Editing a minibinder against a Lactococcus FMN reductase-like protein

The target, an NADPH-dependent FMN reductase-like domain-containing protein from Lactococcus: MNTLLINASAEKGDTTRSIARAISTEFDEIRLVDQNIAQFGQVSEIEKDDFDKVIAKINTADKIIGSPVYWGGLTSLLYTFIDRLGEVYHTPKNPFRDKEVVIIVQGAWPQEVLPHAKVYFEHFAENYNFHLLAIVTNLQEAASVNL

The starting binder, 75 residues long: SEEKKKFFKAYEKEYYARMRRYQANIQMLERKIDALDDDDDNEEEKQHLRNMIESQLFMMKLPKLLYESFKEIAS

Here is the predicted structure of the unmutated complex.
């Protein structure tokens, strides 16, 4: 059993990891800010970026903790990554198929955001064939997750 | 509040830029489909391009819901 944290934060901080640790005591981590991922439609045919490496890392895990950093929306880093997933949409290369996924949502206005985050990630789970177990916003909610 | 209005102004700028990008991606994908001959050998690639168009259309629907909600909240 292997758990991977996909951290979409551009900022350093341990709040995301603290919440993730309440969900799972052990996990690997990928920070999207440290990856060179070109926007959809802008990948050079000559130079490869890090997208395939991130996909390969996700393939090694059974369980995913996703952590979009949020100030009323999803980060541009997360959107860039999800946009690129369109290249593997409906293909065997879709790395999220059958994963068990928990999403950490943090931000300034959680009451206004959470209903929209639920709609978004429920549709994402349907389109990429994964099991959305929970969306959590704090340590207490994270501690209640059975991952 | 003034903080919510400032946030919405920044979100709105990013939202319209993102919508233009998705529309441009769809147009580019449609041109790639049109450039392929009507040949059985091309049908698998055409279907892959159609799947990518579907992904872009999906990506357009969800930010629109957020935009409309945040616009109301910031008013």

The target's site combines aromatic loop residues, including F40, W71 and W109, with helices carrying Y79, D83, E112 and H116. The binder lays two helices across it. Every structure and binding outcome here is computed rather than measured. Each design edits the running best, initially the starting binder, and only improvements are carried forward.

Would Q56M hurt the binder's grip on the target? No, predicted binding holds steady. On the binder's second helix, glutamine and methionine both rest against the target's F40, so a flexible side chain of similar length seems adequate in this setting. The edit is not kept.

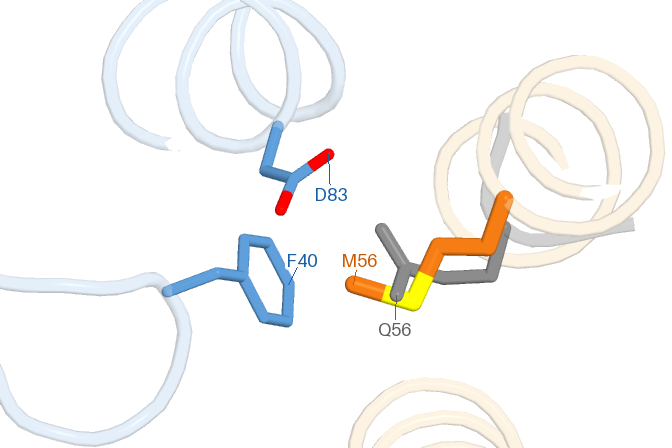
Q56M beside target F40 and D83, with the old side chain gray, the new one orange and target residues blue. Each close-up shows one of several predicted models, with close polar atoms joined by dashes; some don't hold up in repeat predictions, and the text doesn't count them.

How should we classify Y22R+S55A+F70L: enhancing, neutral or detrimental? Neutral for predicted affinity. On the first helix, binder position 22 trades a hydrogen bond to the target's D83 for a salt bridge. On the second, A55 keeps serine's contacts with target G86 and Y89, while binder L70 settles against target G72. These edits may each matter little, or they may cancel.

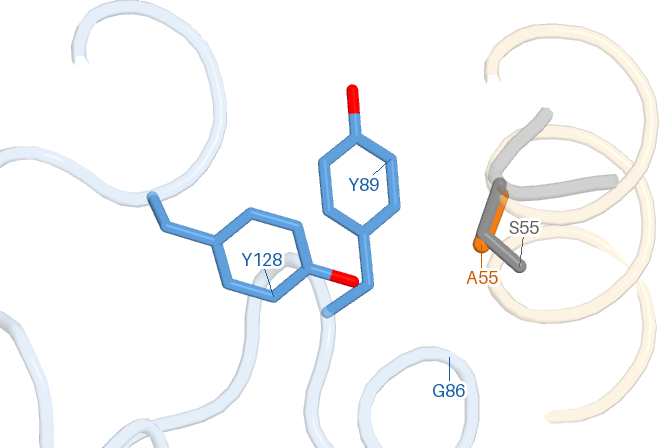
S55A beside target G86, Y89 and Y128.

Does H48N+S55N give the target a stronger partner than the running best? No, the prediction is an equivalent one. Binder N55 hydrogen-bonds to the target's Y128 and I82 backbone, while position 48 gives up a marginal contact. Elsewhere, binder K4 loses its salt bridge to target E112. New hydrogen bonds need not bring a net gain, since polar groups must shed water to form them.

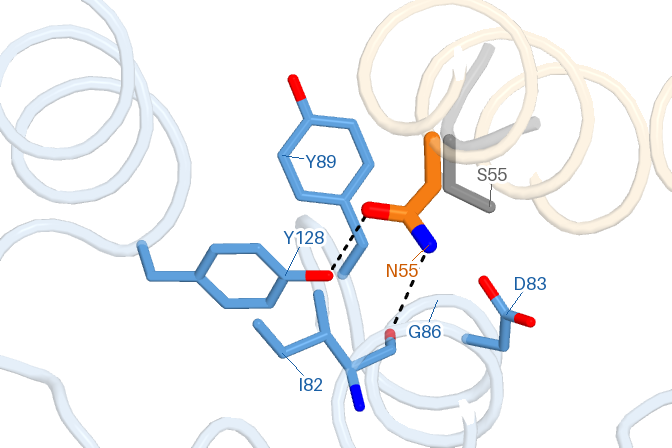
S55N among target I82, D83, G86, Y89 and Y128.

Is R18F+N25D+L29F predicted to bind more strongly? No, more weakly. Along the first helix, the new phenylalanines maintain contact with the target's Y79 and F40. Binder position 25, however, stops touching F40 and puts a negative charge near the target's D83. Repulsion is a plausible cause, though the edits are not tested separately.

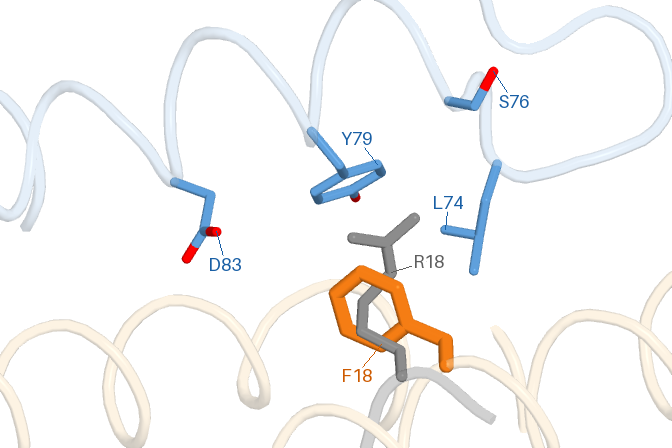
R18F beside target L74, S76, Y79 and D83.

Would F7Y+F70L loosen the binder's grip? No, it is predicted to improve it. Binder Y7 retains phenylalanine's contacts with the target's W71 and W109. Where binder F70 only grazed the surface, L70 lies against target W71 and G72, and binder K4 also reaches W71. A better fit around that tryptophan may explain the gain. This design becomes the running best.

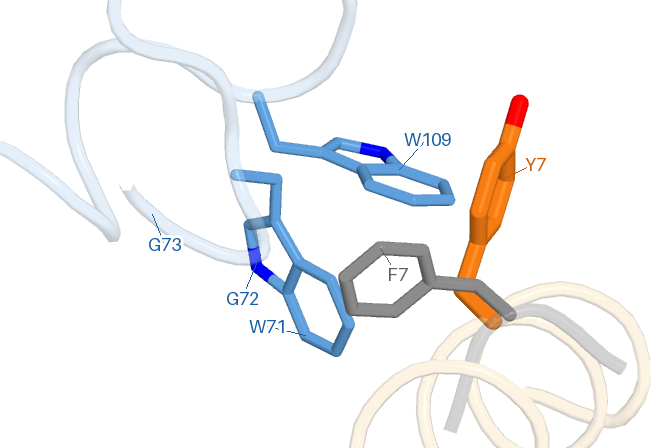
F7Y beside target W71, G72, G73 and W109.

Is the effect of N25R+M52T enhancing, neutral or detrimental? Detrimental to computed affinity. Binder R25 stays against the target's F40 and adds a salt bridge to D83, but the shorter T52 on the second helix loses methionine's contact with target E87. Lost packing, or the cost of pinning down a flexible arginine, could outweigh the attraction between charges.

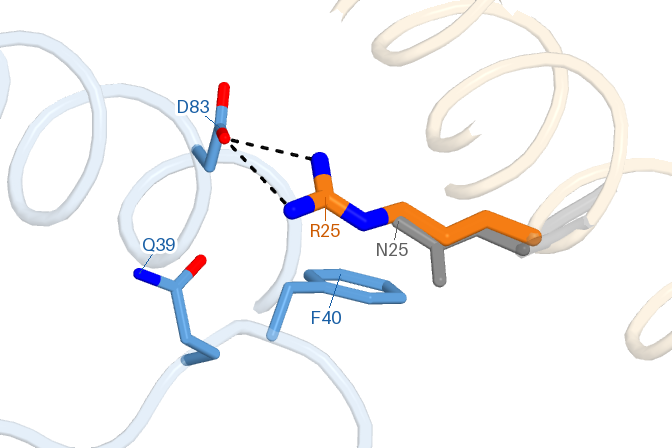
N25R beside target Q39, F40 and D83.

Would the target find a stronger partner in Y7N+H48F? No, a weaker one is predicted. Binder N7 still touches the target's W71 but loses W109, and binder F48 cannot make histidine's hydrogen bond to the backbone of target E87. One edit removes a broad aromatic surface and the other a polar link, and either could be responsible.

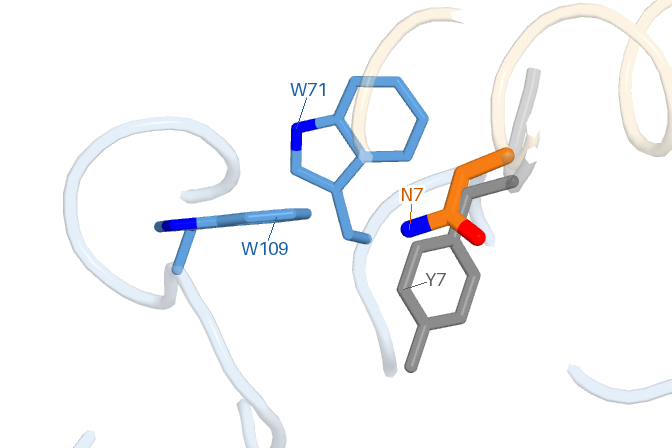
Y7N beside target W71 and W109.

Is Y7N+Y22V expected to bind more tightly? No, it appears to bind more weakly. Binder N7 now only brushes the target's W109, and binder V22 loses tyrosine's hydrogen bond and packing with target D83. Both designs containing Y7N fare worse, which suggests that a ring suits position 7, although neither isolates the edit.

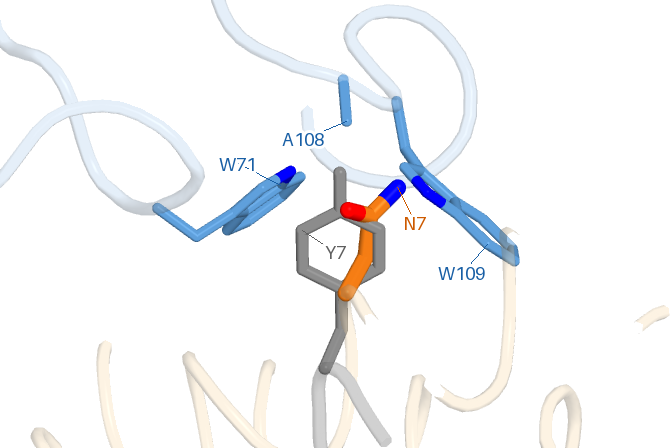
Y7N beside target W71, A108 and W109.

Would K4V+N25I+M28L hurt binding? Yes, predicted binding falls sharply. All these edits lie on the first helix. V4 still touches the target's W71 and W109 but cannot replace lysine's salt bridge to E112. Binder I25 remains against target F40, and position 28 loses a faint contact with target G41. The missing charge may contribute, but the contacts do not readily explain so large a drop.

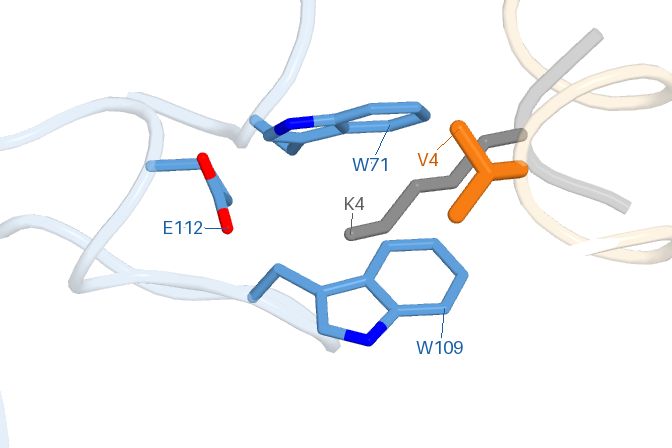
K4V beside target W71, W109 and E112.

Where does R18H fall: enhancing, neutral or detrimental? Detrimental, according to the prediction. The binder's arginine lies against the target's Y79, whereas histidine only skims Y79 and S76. Binder M59 loses its contact with Y79 too. This lone edit suggests that reach matters at position 18, where arginine's long side chain can serve as a packing surface.

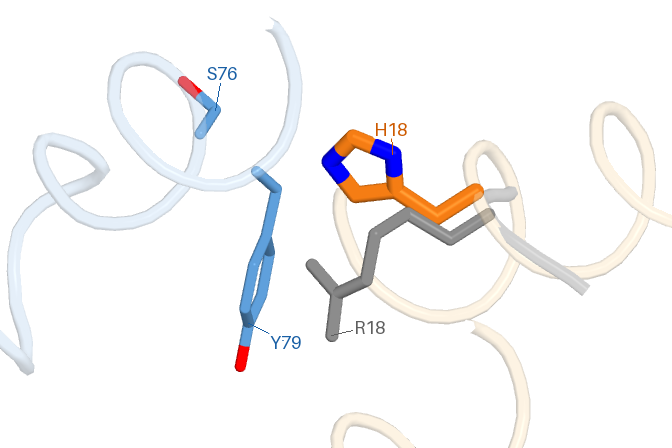
R18H beside target S76 and Y79.

Does K4L+E54L+S55Y make a stronger partner for the target? No, the modelled binding is about equal. Binder Y55 spreads across the target's surface from I82 to Y89 and hydrogen-bonds to Y128 and the I82 backbone. Meanwhile, binder L4 loses lysine's contacts, salt bridge included, and binder L54 scarcely reaches target Y89. Gains may offset losses here, and losing that salt bridge evidently does not always mean a worse design.

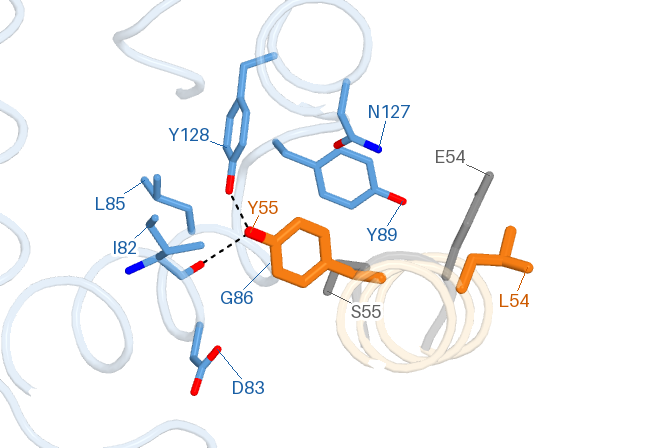
S55Y and E54L with nearby target residues including I82, G86, Y89 and Y128.

Is F58L predicted to bind the target more strongly? Yes, it appears to. On the second helix, phenylalanine touches the target's H123, F124 and N127, while leucine keeps only N127. The contacts do not explain the improvement, though the smaller side chain might let the helix sit more comfortably. F58L joins the running best.

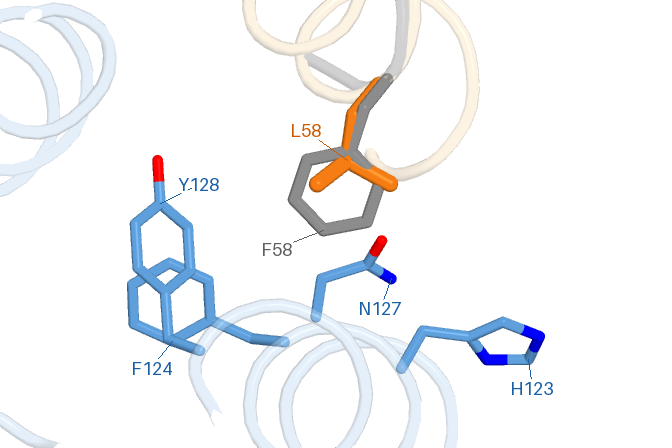
F58L beside target H123, F124, N127 and Y128.

Would L70F weaken the binder's hold? Yes, weaker binding is predicted. Restoring the original phenylalanine keeps the contact with the target's W71 and adds G72 and H116, so touching more of the target is again no guide to the outcome. Leucine's shape may simply fit better. This reversal supports a role for F70L in the earlier gain, while leaving the contribution of F7Y open.

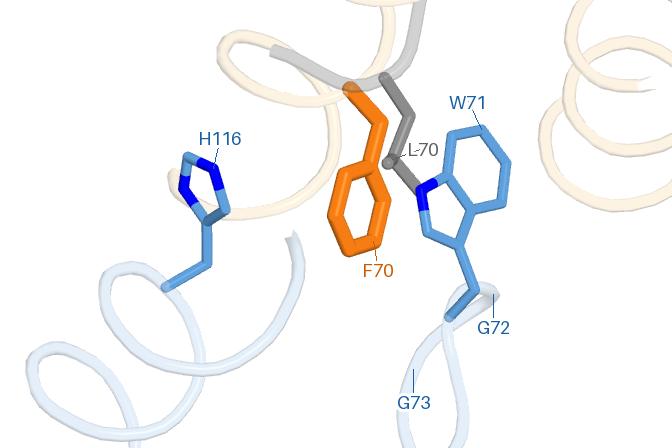
L70F beside target W71, G72, G73 and H116.

Would you call E14N+Y22H+L65M enhancing, neutral or detrimental? Enhancing, as computed. Binder H22 hydrogen-bonds to and rests against the target's Y79, whereas tyrosine engaged D83. That target aspartate now takes a hydrogen bond from binder Q56 and touches binder M59. On the second helix, M65 makes firmer contact with target V119, while binder N14 has no lasting contact. The rearranged polar network may help, but no edit can be credited alone. All three enter the running best.

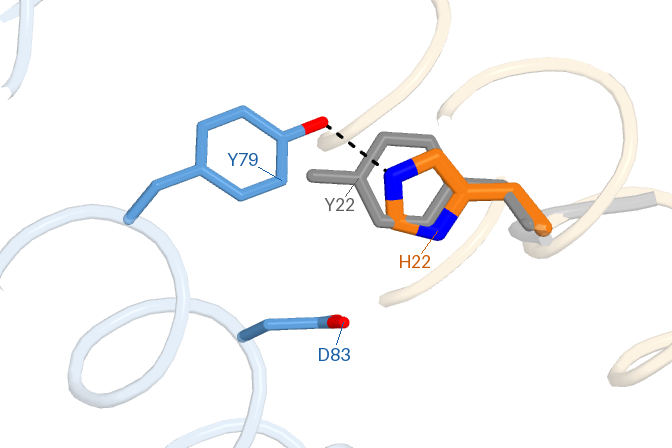
Y22H beside target Y79 and D83.

Does K6A+H48Y+Q56F offer the target a stronger partner? No, a far weaker one is predicted. Binder position 6 stays off the interface, and Y48 preserves the hydrogen bond to the target's E87 backbone. Binder F56 touches target F40 and D83 but cannot make glutamine's hydrogen bond, and binder H22 loses hold of target Y79. Pressing a nonpolar ring against a carboxylate is a likely cost.

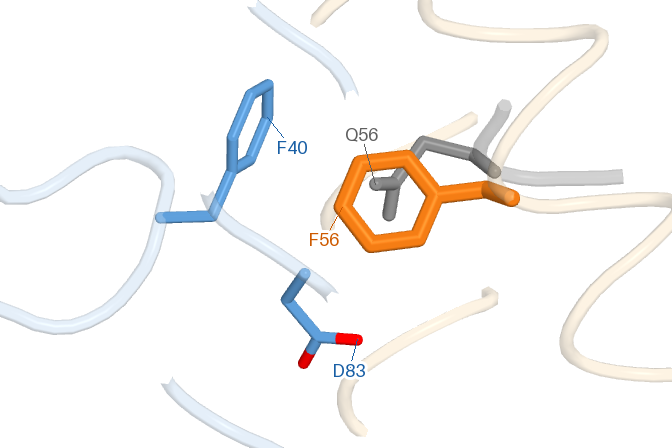
Q56F beside target F40 and D83.

Is D37P+Q56F+L70F predicted to bind more strongly? No, much more weakly. P37 sits in a binder loop without steady target contact, and binder F70, already unfavorable alone, touches target W71 as leucine does. Binder F56 again gives up the hydrogen bond to target D83. Binder H22 switches its own bond from target Y79 to D83, apparently without making up the loss.

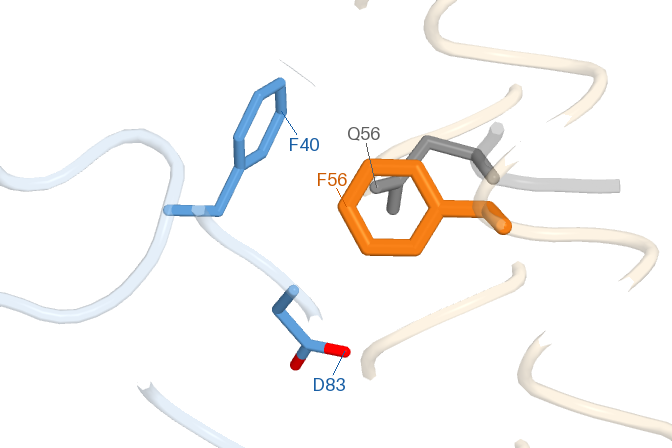
Q56F with the target's F40 and D83.

Would H22R+Q56F hurt the binder's grip? Yes, predicted binding weakens greatly. Binder R22 leaves the target's Y79 for a salt bridge with D83, binder F56 lacks the hydrogen bond to D83, and binder M59 loses contact with both target residues. Every design containing Q56F fares far worse, which implicates it without isolating it. Methionine was tolerated here before that hydrogen bond appeared, so the trouble could be the ring's rigid bulk, the lost bond or both.

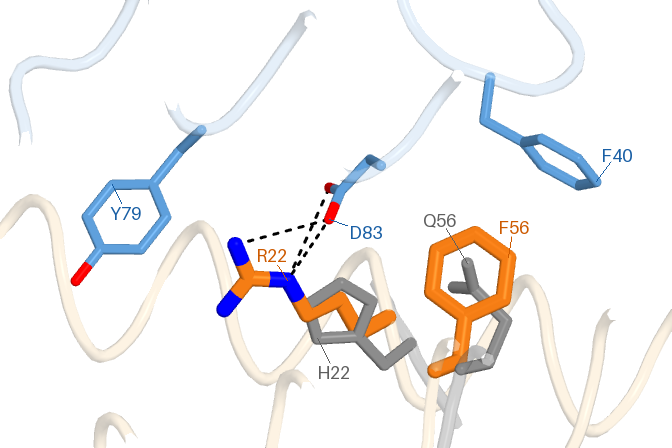
Q56F and H22R beside target F40, Y79 and D83.

The best design overall carries F7Y+E14N+Y22H+F58L+L65M+F70L. It is predicted to bind far better than the starting binder, and its interface is modelled with confidence.

Its sequence: SEEKKKYFKAYEKNYYARMRRHQANIQMLERKIDALDDDDDNEEEKQHLRNMIESQLLMMKLPKMLYESLKEIAS

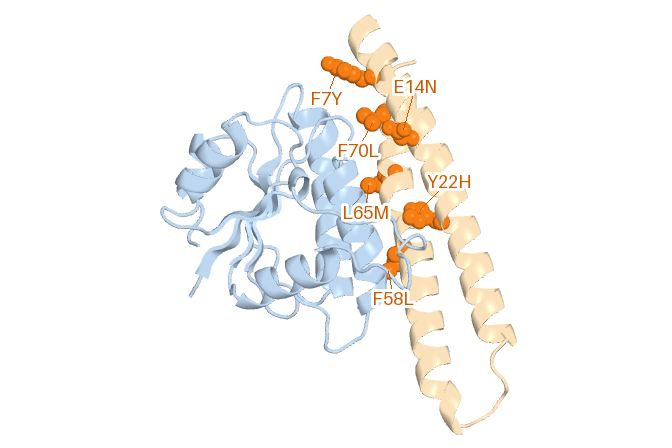
The final complex, with the target pale blue, the binder pale orange and side chains that differ from the start as orange spheres.

What, then, does this target want from a binder? Around its W71 and W109, the predictions favor an aromatic residue at binder position 7 and leucine at 70, with lysine at 4 supplying a salt bridge to target E112. Around the target's F40, Y79 and D83, they favor a long arginine at binder position 18 and side chains that can hydrogen-bond, histidine at 22 and glutamine at 56, supported by packing from N25, L29, M52 and M59. Along the second helix, the favored design also has histidine at 48 bonding to the target's E87 backbone, leucine at 58 against target N127 and methionine at 65 against target V119.

The predictions argue directly against phenylalanine at binder positions 58 and 70 and histidine at 18. From combined edits, and so less certainly, they also discourage phenylalanine at 56, a small polar residue at 7 and replacing N25, whether with an acidic, basic or branched nonpolar residue. They appear to reward a comfortable fit and suitable polar partners more than extra contact alone.